# Fitting a minibinder to a bacterial four-helix bundle

A tryptophan, with its broad aromatic ring, marks one end of this binding site on a bacterial four-helix bundle protein. From there the site runs across a largely nonpolar stretch to a cluster of charged side chains. The binder was a 66-residue miniprotein that laid two helices along this surface. All structures and binding effects described here were computed, and none was measured.

Target sequence: MKCENLDVWKRGCQLSVLVYKYFANCKDYSFKDQITRASLSIPSNIAEGLEKESDKEKARYIEHAQGSAAELHTQTLIGAQIGYIDQQTAEQWKDETTQLAKMLNTLKKHMKQ

Starting binder: DDDDDEENEEEYEELDKEAIELLVEMGEIIDKMYEDGDDSPELMEELKELLARLQEVQDEMDEAMQ

Backbone model:
């Protein structure tokens, strides 16, 4: 449980760094801001949840992180379609956001106890 | 309105530069965690502090873009 919480958080941070670096020179500031914001929200919400006292509150922040993962997944698909994200990178991020969402769901089920 | 274009651009550029510096530091810490398997409490606390500051910088950049 604690190790899994740290793993999902670290992977969220790593994904956020990768997204920011990928878009460092992107001139579509609106798209860049939206996709970097979504990526950052994943580890940010996990960190907020980790500091809560009740499992109900922790689960609520984990649900927010799941929503951010879904948002990033969608923006990755759009970015690939409009040519901002190459196919290999898009597949990697789509896979990672799916894995993060699954890990977050497992975390949330544990907190129901 | 006292929005000197040069002054506004300097403020935005400072935020962007800070965000890049934070991302470089975060990437270095994350690389160390994966490469060396080092999950020391010090590295975790540093990463948390950088993440919090980056969120603040992103909030300020969002304000500037509106």
């Amino acid at each position: 449980m604690k190790c899994e919480n740290l793993d999902v958080w670290k992977r969220g941070c790593q994904l956020s760094v990768l997204v920011y670096k990928y878009f460092a020179n992107c001139k579509d500031y609106s798209f860049k801001d939206q996709i970097t914001r979504a990526s950052l929200s994943i580890p940010s919400n996990i960190a907020e949840g980790l500091e809560k006292e009740s499992d109900k509150e922790k689960a609520r922040y984990i649900e927010h992180a799941q929503g951010s993962a879904a948002e990033l997944h969608t923006q990755t698909l759009i970015g690939a379609q409009i040519g901002y994200i190459d196919q290999q990178t898009a597949e990697q991020w789509k896979d990672e956001t799916t894995q993060l969402a699954k890990m977050l769901n497992t975390l949330k089920k544990h907190m129901k106890q | 309105d006292d929005d000197d274009d040069e002054e506004n651009e300097e403020e935005y550029e400072e935020l962007d530069k800070e965000a890049i510096e934070l991302l470089v530091e975060m990437g270095e810490i994350i690389d160390k965690m994966y490469e060396d398997g080092d999950d020391s409490p010090e590295l975790m606390e540093e990463l948390k502090e950088l993440l919090a500051r980056l969120q603040e910088v992103q909030d300020e950049m969002d304000e500037a873009m509106q």

At the start, the binder's first helix set L23, M26 and I30 against the target's C13, Q14, V17 and Y20. Its second helix gathered M44, L47, K48 and L51 around the tryptophan, target W9, and continued toward target D33 and R37. Each step was made on the working design, the best found so far, and compared with it.

## The first helix and the charged end

The first step, I30S in the first helix, reduced predicted binding. The isoleucine had rested against target C13 and Q14, whereas the serine variant could not be placed reliably on the target. A small polar side chain probably leaves this patch poorly covered. The edit was dropped.

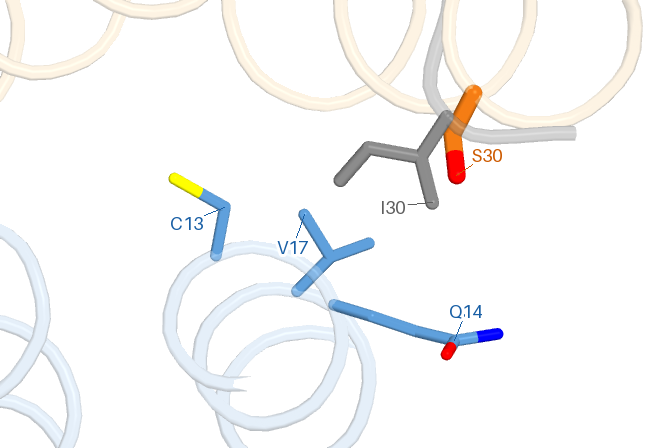
I30S beside target C13, Q14 and V17, with the variant laid onto the earlier pose, the old side chain gray, the new one orange and target residues blue. Only one of the repeated predictions is pictured each time, with dashes for its possible hydrogen bonds; the discussion ignores those that don't recur across predictions.

Y34I and M61R, one in each helix, together gave a better predicted binder. The tyrosine had hydrogen-bonded to target Q14, while the isoleucine lay against target K10, whose long hydrocarbon stem can suit a nonpolar neighbor. M61 had lacked a consistent partner, but arginine formed a salt bridge with target D33 and a hydrogen bond to target T36. Binder D31 also paired with target K10, although some packing nearby was lost. Neither edit can take sole credit, and both entered the working design.

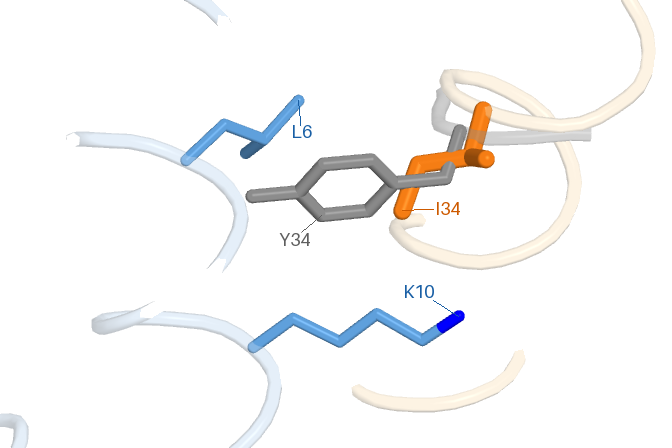
Y34I near target L6 and K10, with the old binder laid onto the new pose.

With D31M and I34P, late in the first helix, predicted binding was essentially unchanged. Methionine gave up the salt bridge to target K10, and proline left that lysine and only grazed target L6. These contacts may have contributed little. Neither edit was kept.

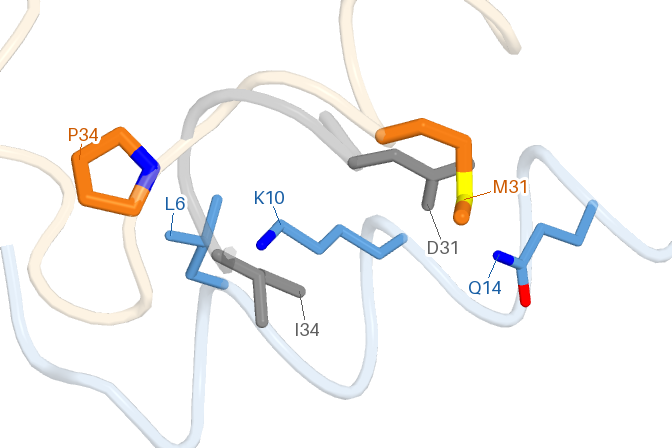
I34P and D31M with target L6, K10 and Q14.

Predicted affinity was far lower after D16E in the first helix and D59Q in the second. D16 had formed a salt bridge with target K32, D59 had only brushed target R37, and the variant had no dependable bound arrangement. Lengthening one acid and neutralizing the other may have upset the pairing with these basic residues, but the contacts do not explain so large a loss. Both aspartates stayed.

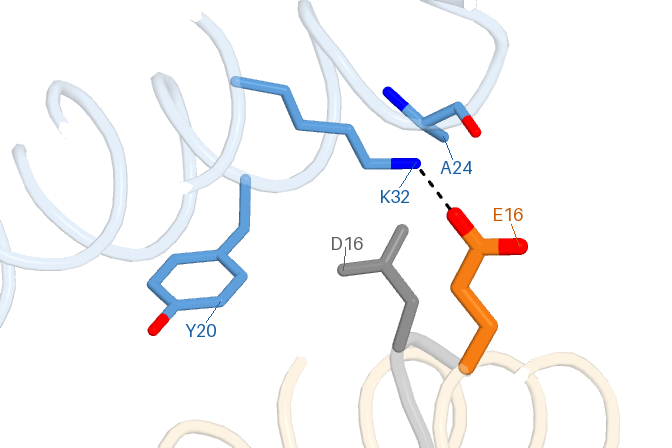
D16E with target Y20, A24 and K32.

I20M, midway along the first helix, improved predicted binding. Isoleucine had touched target Y20 and K21, and methionine kept the tyrosine contact while reaching target A24. Its longer, flexible chain plausibly follows this surface better. Farther away, binder D39 replaced binder D31 as the salt-bridge partner of target K10. The edit was carried forward.

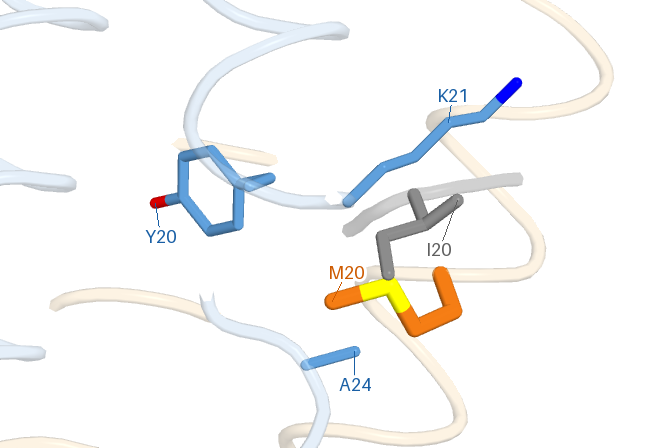
I20M with target Y20, K21 and A24.

Next came I30V and, in the second helix, D62E, and predicted affinity was much higher. Valine retained the contacts with target C13 and Q14 and added target K10. Glutamate kept the salt bridge to target R37 without the aspartate's close approach to the like charge of target D33. Binder Q58 also gained hydrogen bonds to target T36 and the backbone of target D33. A snugger fit and less repulsion could each have helped, and both edits joined the working design.

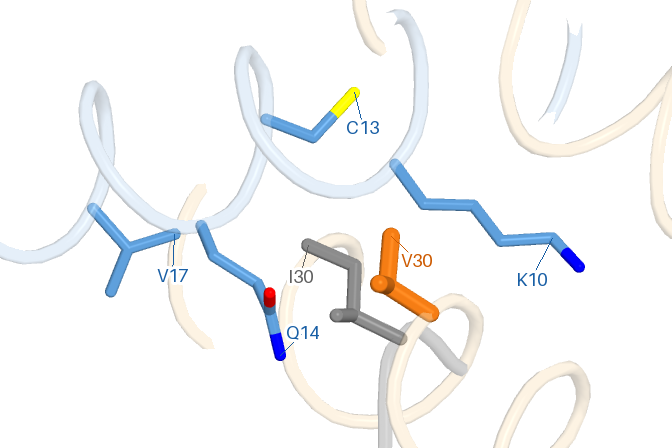
I30V with target K10, C13, Q14 and V17.

## Along the second helix

L51M with R61M made a much poorer predicted binder. Leucine had sat among target W9, C13 and P43, while methionine lost C13 and extended toward target L40 and S44. At binder position 61, the salt bridge to target D33 and the hydrogen bond to target T36 disappeared, leaving only a faint touch on D33. Either the shifted packing or the lost polar bonds could be responsible. The pair was discarded.

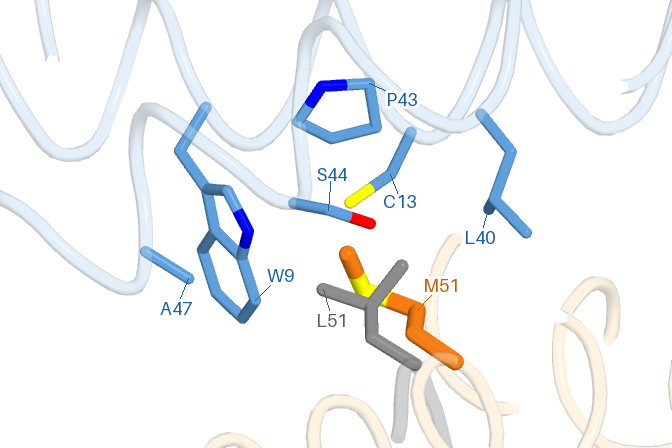
L51M with target W9, C13, L40, P43, S44 and A47.

M65L, near the binder's C-terminus, left predicted binding about where it was. Both side chains leaned on target Y29, suggesting that this ring accepts either nonpolar shape. Methionine was retained.

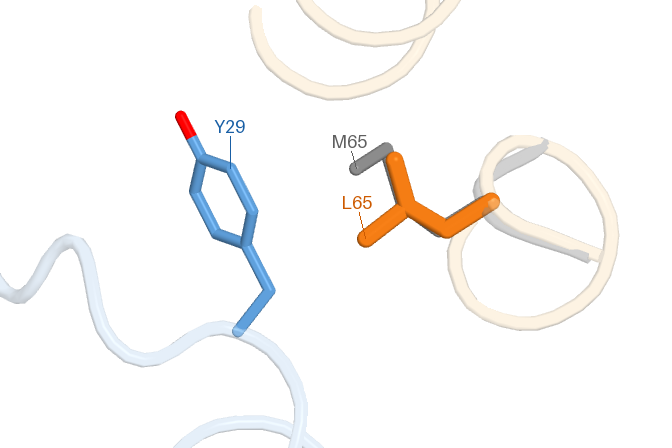
M65L beside target Y29.

## Around target C13 and the flanks of the site

The neighboring edits V30Y and D31L sharply reduced predicted binding. Tyrosine still met target K10 and Q14 but lost target C13, as did binder L51 on the other helix. D31 had made only a glancing contact with target Q14, and leucine found no lasting partner. The bulky ring may have held the binder away from the cysteine, though it was not tested alone. The working design stayed as it was.

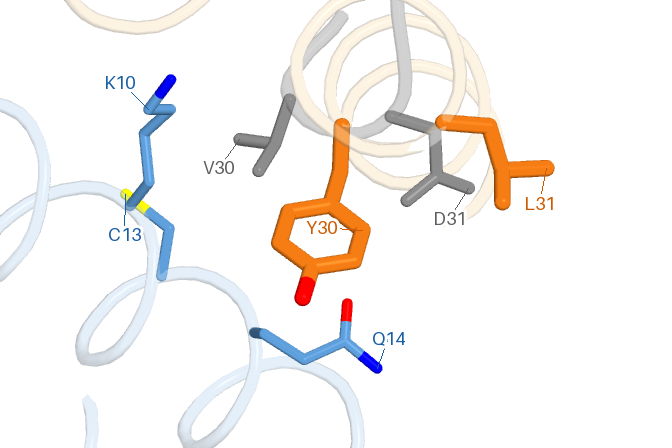
V30Y and D31L with target K10, C13 and Q14.

E13D in the first helix and L54K in the second also gave a far poorer predicted binder. E13 had formed a salt bridge with target K27, and L54 had nestled against target L40. No trustworthy placement emerged for the variant. A charge beside a leucine is a plausible cause, but the shortened acid may have contributed. Both edits were set aside.

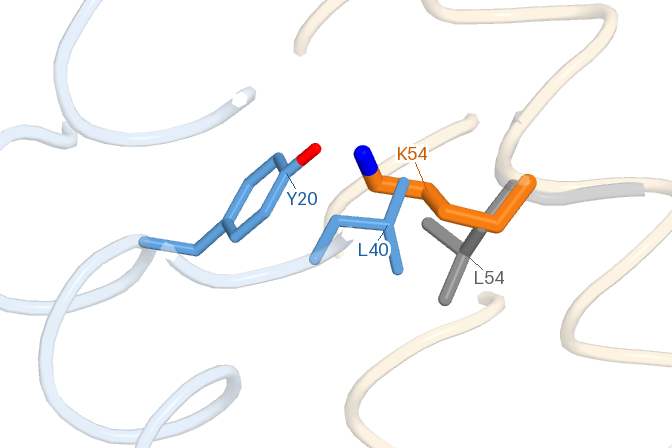
L54K near target Y20 and L40, with the variant laid onto the earlier pose.

E13S on its own made no appreciable difference to predicted affinity. Serine gave up the salt bridge to target K27 and found no replacement, so that pairing appeared dispensable. This points toward L54K as the likelier culprit in the previous step, without proving it. The glutamate remained.

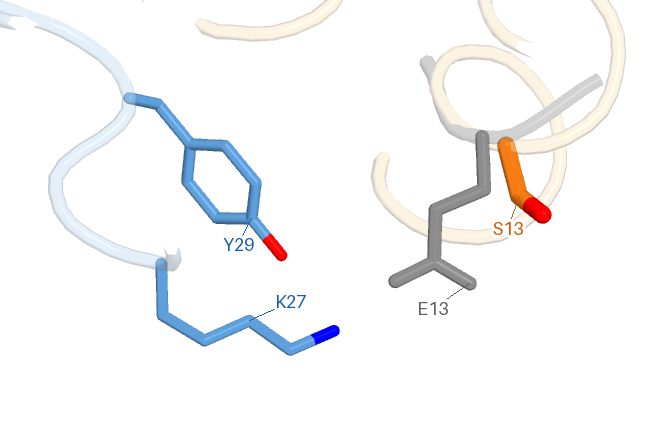
E13S near target K27 and Y29.

Predicted binding was reduced by G27W and V30N, both in the first helix. Glycine had scarcely reached target V17, whereas tryptophan spread over target Q14, V17 and L18. Asparagine stayed against target K10 and hydrogen-bonded to its backbone, but lost valine's contacts with target C13 and Q14. Binder M26 also left the cysteine. The added aromatic surface may not have compensated for the poorer cover there, and neither edit was adopted.

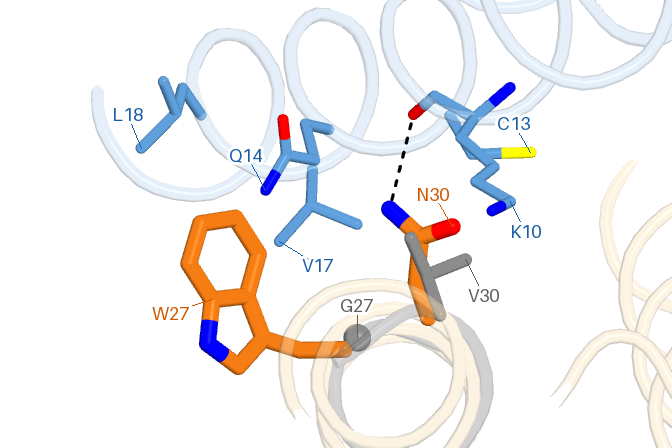
V30N and G27W with target K10, C13, Q14, V17 and L18.

After G27A, predicted binding was effectively unchanged. The new methyl group firmed up the marginal contact with target V17. Alanine also generally suits helices better than glycine, yet no benefit showed, and glycine stayed.

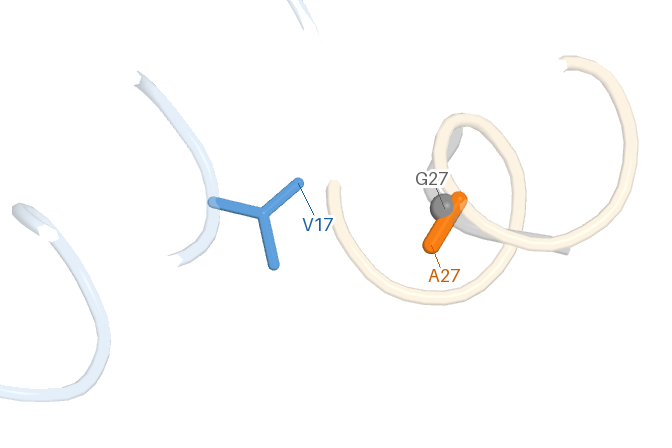
G27A beside target V17.

## The tryptophan end and the first-helix face

L47F, in the second helix, lowered predicted affinity considerably. Phenylalanine kept leucine's contacts with target W9 and C13 and added target A47. However, binder K48 lost target W9, binder M26 lost target C13, and binder D39 lost its salt bridge to target K10. The larger ring seems to have displaced its neighbors, so an added contact did not mean a better fit. Leucine was kept.

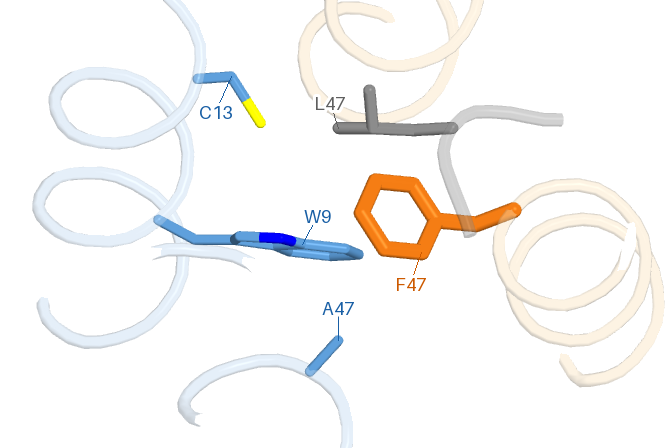
L47F with target W9, C13 and A47.

Combining D39E, in the loop between the helices, with L51Y greatly reduced predicted binding. Glutamate still touched target L6 but no longer paired with target K10. Tyrosine reached target L40 and S44 while leaving target W9, and binder M26 and V30 both lost target C13. Crowding by the ring and the broken salt bridge are both possible causes. Neither edit went forward.

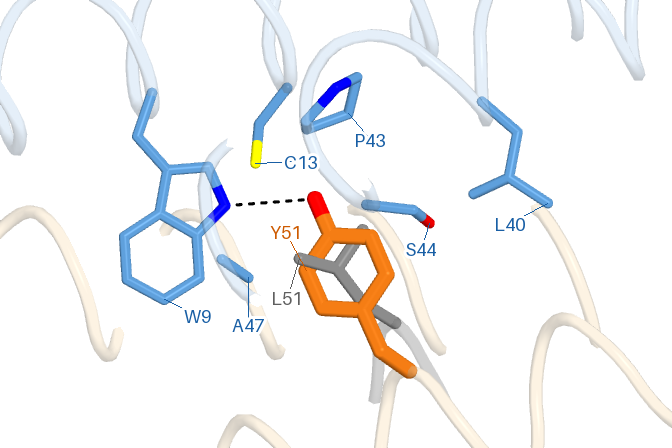
L51Y with target W9, C13, L40, P43, S44 and A47.

V30E, together with the reversion E62D, produced a much poorer predicted binder. The glutamate at binder position 30 lay against target W9 and K10, abandoning target C13 and Q14. The aspartate at position 62 still paired with target R37, but again came close to the negative charge of target D33. Both changes looked chemically unfavorable, and their shares cannot be separated. They were discarded.

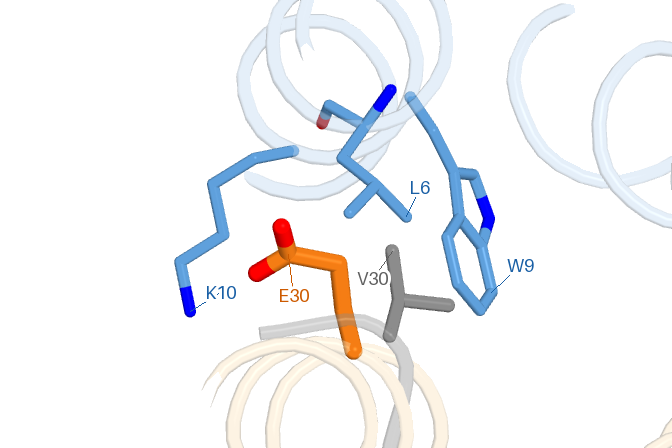
V30E with target L6, W9 and K10, with the old binder laid onto the new pose.

Predicted affinity held about level with E9W and M26I in the first helix. The new tryptophan lay against target Y29, as the glutamate had. Isoleucine exchanged methionine's contact with target C13 for light touches on C13 and V17. Both positions seemed tolerant, although opposing effects could have canceled. These edits were not kept.

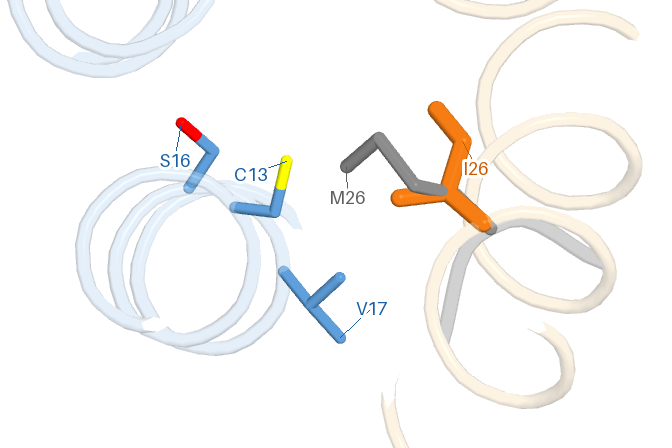
M26I with target C13, S16 and V17.

## What this target wants from a binder

The best design carried I20M, I30V, Y34I, M61R and D62E. It was a far better predicted binder than the starting design, and its interface was modelled with confidence.

Final binder: DDDDDEENEEEYEELDKEAMELLVEMGEIVDKMIEDGDDSPELMEELKELLARLQEVQDEREEAMQ

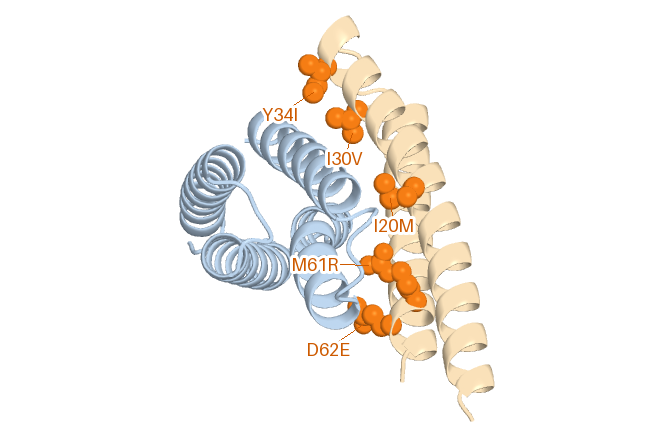
The final complex, with the target pale blue, the binder pale orange and side chains that differ from the start shown as orange spheres.

The predictions favor moderately sized aliphatic side chains around target W9 and C13: valine at binder position 30 and leucine at 47 and 51. Leucine at binder position 54 covers target L40, and methionine at 20 spans target Y20, K21 and A24. The evidence is most direct for binder positions 20, 30 and 47, where single edits were tested.

At the charged end, the predictions favor arginine at binder position 61, facing target D33 and T36, and glutamate at 62, reaching target R37 while avoiding the charge of D33. Binder Q58 supplies hydrogen bonds, and binder D16, D39 and D59 pair with target K32, K10 and R37, respectively. Support for these choices comes from paired edits or modelled contacts alone. Binder positions 13, 27 and 65 tolerated the modest single changes tried.

The predictions argue against aromatic bulk at binder position 47 and probably at 30 and 51, against polar or charged side chains at 30, and more tentatively against lysine at 54. Overall, they favor a close nonpolar fit beside the target's tryptophan and cysteine, flanked by well-placed complementary charges.